We start with a 63-residue minibinder that lays one strand along a strand of its target and rests a helix against the neighbouring surface. The target is the Tir chaperone CesT from Pseudovibrio.

Here is the target: MSNFQTAANEFLESIDLSPMLEDDLDGELVLEINQNFSLVFGFDQTTETCVLRILFNDLPTDTRVLTELLQNSNTLDVAGYNLTFGLEVAHSSAYGEIRIPDSDIDVTHLKQVFPVFLQVSEWYAEVKAGAAPELSGQDHPKMWM

And here is the starting binder: RRRRIDLVIYVPDAANGGRYRPVRRLRYDGPDPRRARVSGDVSPARRRRAALKLLPYLLRYLR

Every structure and binding effect we discuss is computed rather than measured.

Binder residues D6, V8 and Y10 pair backbone to backbone with target N34, E32 and V30. On the binder's helix, R49 and K53 form salt bridges with target D16, while L54, Y57, L58 and Y61 cover a hydrophobic patch around target F114, P115 and L118. We compare each mutant with the baseline, the best design so far, and keep its changes only if it does better.

We begin with R46M. The binder's arginine lies against target D16 and hydrogen-bonds to its backbone. The predicted affinity roughly equals the baseline's. Methionine only grazes target D16 and S18, but binder R24 picks up contacts with target S18 and M20, which may compensate.

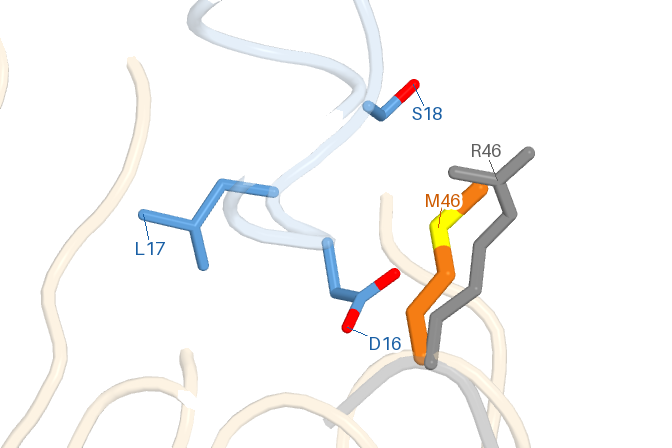
R46M beside target D16, L17 and S18, with the old side chain gray, the new one orange and target residues blue. Each close-up shows one of several predicted models, with close polar atoms joined by dashes; the description keeps to bonds found in a majority of the models.

Further along the helix, R60L replaces an arginine that rests on target P141. This likely makes a looser binder. Leucine finds no lasting contact, and binder Y57 and Y61 lose contacts with target F114 and D139, respectively. Perhaps the long arginine helps seat this end of the helix.

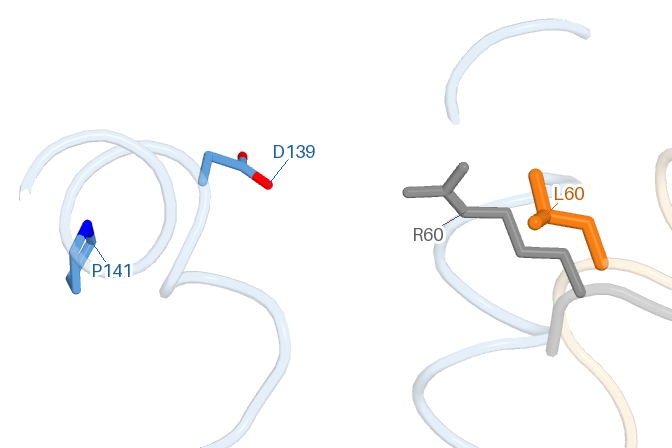
R60L with target D139 and P141.

Now take L7H with V8H, on the pairing strand. Binder L7 touches target L31 and I33, and V8 pairs with the backbone of target E32. Were the binder to take on both, we would expect a large loss of binding. The mutant cannot be placed reliably, so we have no contacts to read. Polar histidines may suit this hydrophobic stretch poorly.

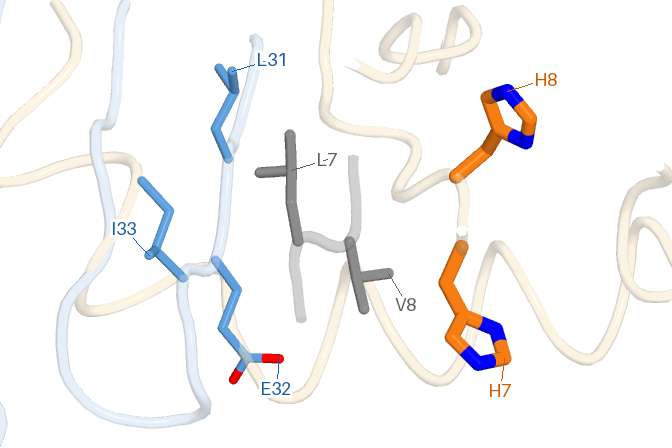
L7H and V8H laid onto the earlier pose, near target L31, E32 and I33.

P33D changes a binder loop residue with no stable target contact. Its computed affinity trails the baseline's. Aspartate makes no stable contact either, yet binder Y57, Y61 and R63 each lose an interaction. Local contacts don't explain this, though proline's rigidity may support the fold.

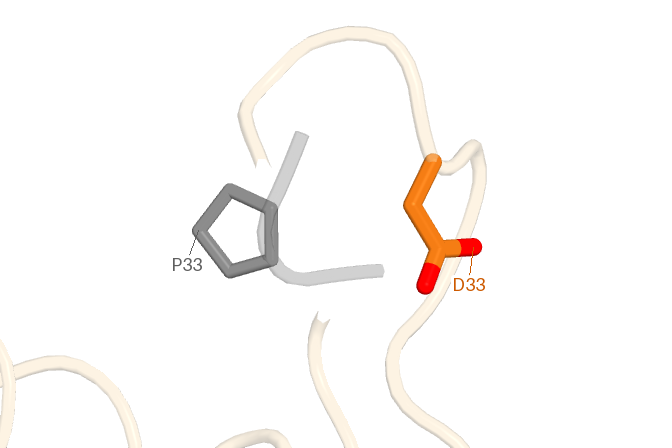
P33D, with the old binder laid onto the new pose and no target residue close enough to draw.

Back on the strand, I9L alters a side chain lying against target L31. The change likely loosens binding. Leucine reaches target L12 and L29 as well as L31, but binder L7 loses its own hold on L31. Isoleucine's beta branching favors strands, which may matter more than extra reach.

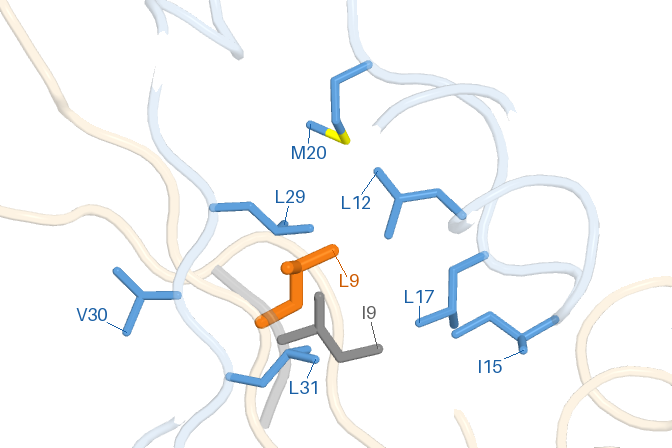
I9L among target L12, L29 and L31.

Next come V42D and A50N together. Binder V42 sits in a loop without a regular partner, and A50, on the helix, touches target D16. With both changes, the predicted result is an improvement in binding, so this becomes our baseline. D42 hydrogen-bonds to target S18, while N50 bonds to the backbone of target I15 and touches D16. Either new bond could help secure this edge of the target.

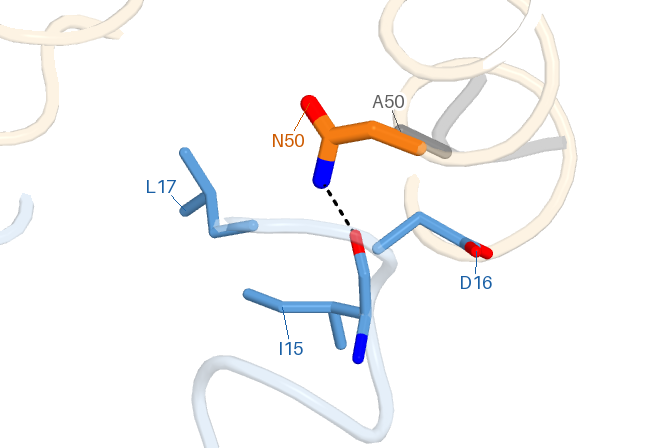
A50N beside target I15, D16 and L17.

D6R and P12V change both ends of the pairing strand. Binder D6 makes backbone hydrogen bonds with target N34, and P12 nestles against target L25, G27 and E28. Predicted affinity falls far below the baseline's, and no trustworthy placement emerges. The charge reversal or the lost proline might disturb strand pairing, but we cannot separate them.

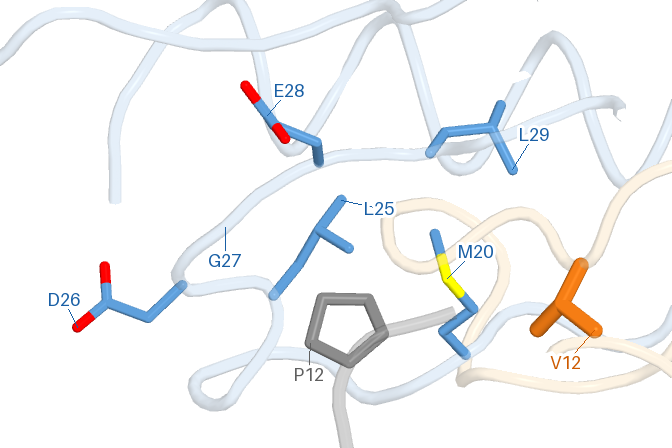
P12V laid onto the earlier pose, near target L25, G27 and E28.

Now consider R24F with N50V. R24, on the binder's second strand, touches target L17, and N50 contacts target I15 and D16. The pair likely makes a tighter binder, and we carry both forward. F24 keeps the L17 contact, while V50 gives up the hydrogen bond and lies against target D16 and L17. Surrounding that leucine with nonpolar side chains plausibly outweighs the lost polar interactions.

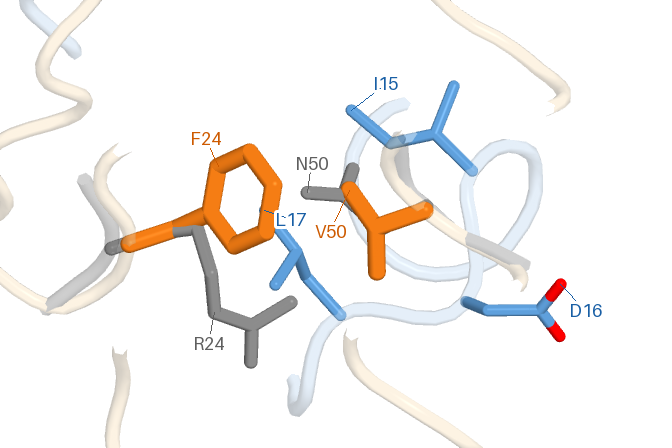
N50V and R24F around target I15, D16 and L17.

The next mutant combines L7G and D13H. Binder L7 leans on target I33, and D13 sits near the like charge of target D24. Were we to adopt these, we would expect a loss of binding. G7 and H13 hardly reach the target, and binder L54 loses target F114. Any relief of repulsion seems too small to pay for glycine's lost packing and added flexibility.

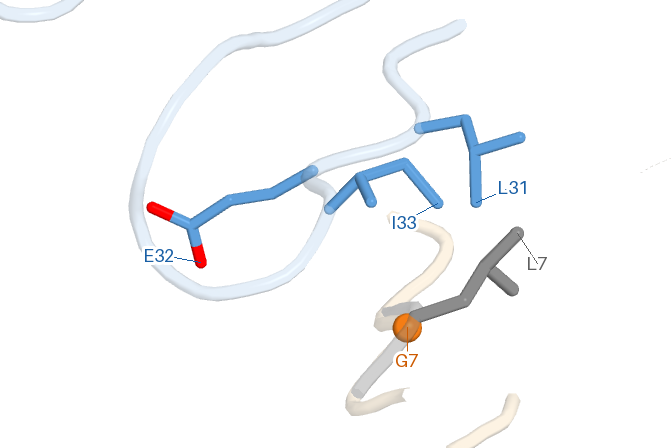
L7G opposite target L31, E32 and I33.

I9L returns, now with A14G. Binder I9 touches target L17 and L31, while A14 touches target D23 and D24, bonding to D24 through its backbone. Modelled affinity is below the baseline's. L9 again reaches target L12, L29 and L31, but G14 holds no steady contact. Leucine already did worse alone, and a more mobile loop may also contribute.

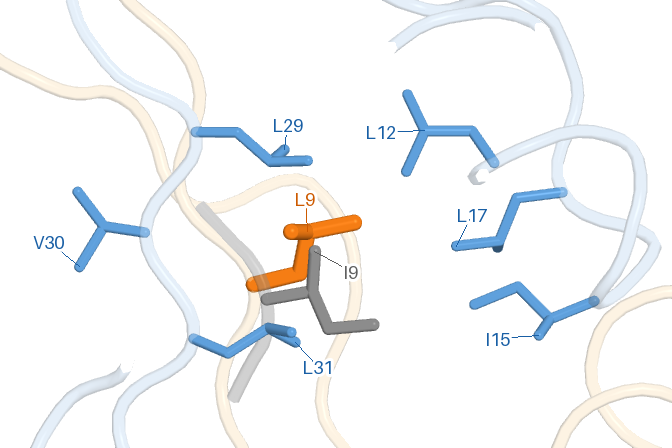
I9L with target L12, L17, L29 and L31.

Near the binder's C terminus we have L58I and L62F. Both leucines contact target L118, and L62 also meets target F37. Together the changes likely weaken binding. F62 spreads across target I33, F37, L118 and E122, but I58 only brushes the surface, and binder R63 loses its backbone hydrogen bond to E122. The ring's wider coverage apparently cannot repay those losses.

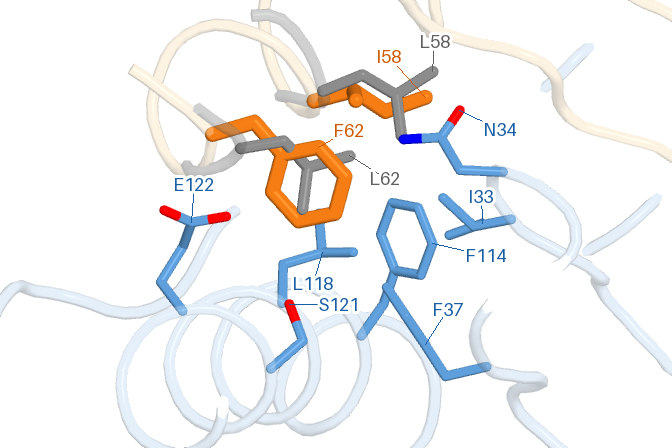
L62F and L58I near target F37, F114, L118 and E122.

S43P changes a binder loop serine that has no persistent target contact. Were the binder to take it on, we would expect essentially no change in binding. Proline makes no persistent contact either, and the loop seems to tolerate its stiffness. The baseline keeps serine.

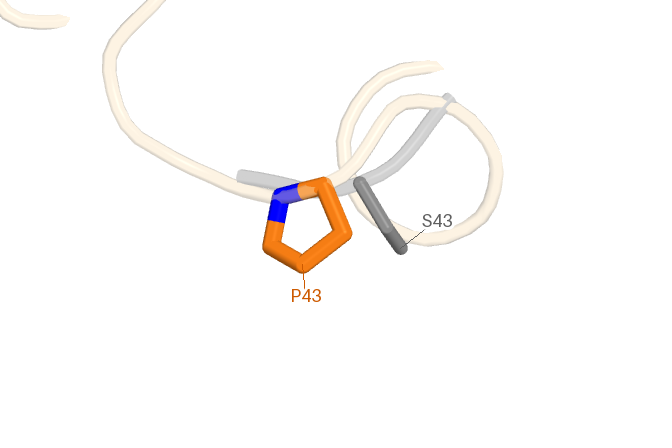
S43P, with no target residue close enough to draw.

Now we pair A14K with L54Y. Binder A14 lies against target D23 and D24, and L54 against target I15 and F114. The computed affinity trails the baseline's by a wide margin. Lysine only skims the acidic loop despite its complementary charge. Tyrosine keeps target I15 but trades F114 for M143, and binder R49 loses its salt bridge to target D16. Either site may be too snug for a larger residue.

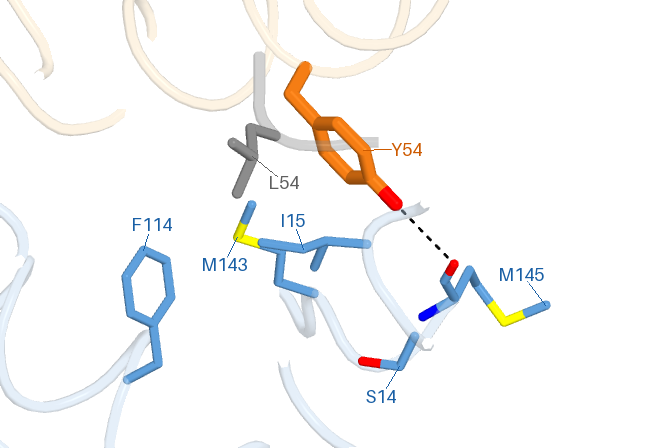
L54Y among target I15, F114 and M143.

L54V comes with R63H. Binder L54 again starts against target I15 and F114, while R63 touches target E122 and bonds to it through its own backbone. This pair likely leaves the binder neither tighter nor looser, so the baseline stands. V54 retains only I15, and H63 preserves both E122 interactions, presumably because a backbone bond depends little on the side chain.

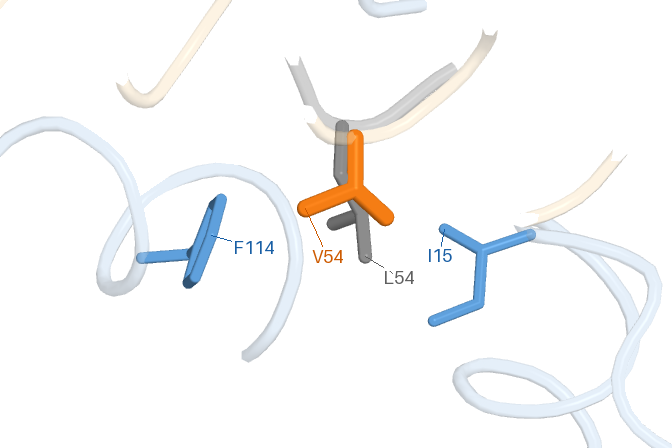
L54V with target I15 and F114.

P12R replaces a binder proline now touching target M20, D24, G27 and E28. The expected result is about the same binding, and proline stays. Arginine contacts only target E28 but adds a backbone-to-backbone hydrogen bond there, which may balance the lost packing.

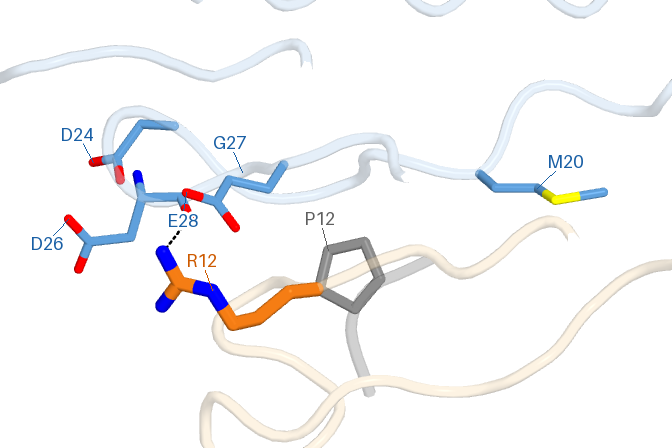
P12R near target M20, D24, G27 and E28.

V50A restores the binder's original alanine, where valine touches target D16 and L17. The predicted affinity exceeds the baseline's, and we keep the change. A50 still touches L17, and binder D42 now settles against target L17 and S18, adding a hydrogen bond to the S18 backbone. The smaller side chain may let that binder loop approach more closely.

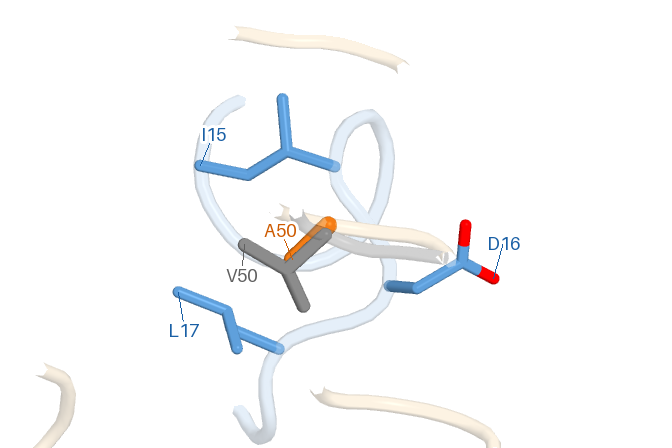
V50A beside target I15, D16 and L17.

Then we have V11W with A50M. Binder V11 contacts target M20, and A50 contacts target L17. These changes likely make a much looser binder. W11 reaches target L12, M20 and L29, and M50 touches target I15 and L17, but binder F24 and D42 both lose L17. Added bulk at either position may push those partners away.

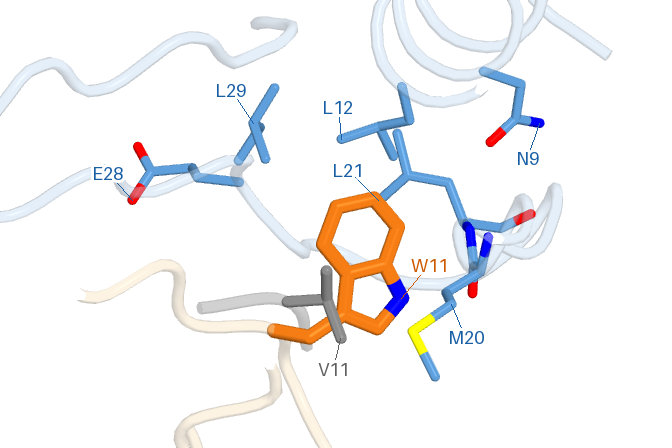
V11W among target L12, M20 and L29.

Our best design is therefore the baseline left by V50A: RRRRIDLVIYVPDAANGGRYRPVFRLRYDGPDPRRARVSGDDSPARRRRAALKLLPYLLRYLR

It differs from the start only by R24F and V42D, yet is predicted to bind far better. Neither change was tested alone, so the credit belongs to the pair.

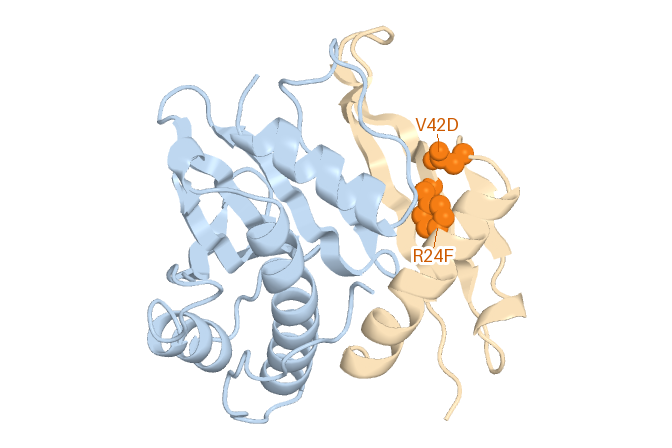
The final complex, with the target pale blue, the binder pale orange, and R24F and V42D as orange spheres.

So what does this target want? The predictions favor a binder strand whose positions 6, 8 and 10 pair with the backbone of target N34, E32 and V30, with hydrophobic L7 and beta-branched I9 against target I33 and L31. Beyond that strand, they favor a compact A14 against target D23 and D24.

Along the binder's helix and tail, the favored design offers positive R49 and K53 to target D16, and covers the patch around target F37, F114 and L118 with L54, Y57, L58, Y61 and L62. Binder R60, now salt-bridged to target D139, is preferred over leucine. Around target L17 and S18, the predictions favor the binder's aromatic F24, hydrogen-bonding D42 and small A50 together.

They disfavor leucine at binder position 9 and aspartate at 33. With less certainty about the individual culprits, they also disfavor histidine or glycine in the pairing strand, D6R with P12V, L58I with L62F, and extra bulk at positions 11, 14, 50 and 54. In these models, a side chain that touches more of the target often costs its neighbours their contacts, so judge each change across the whole interface.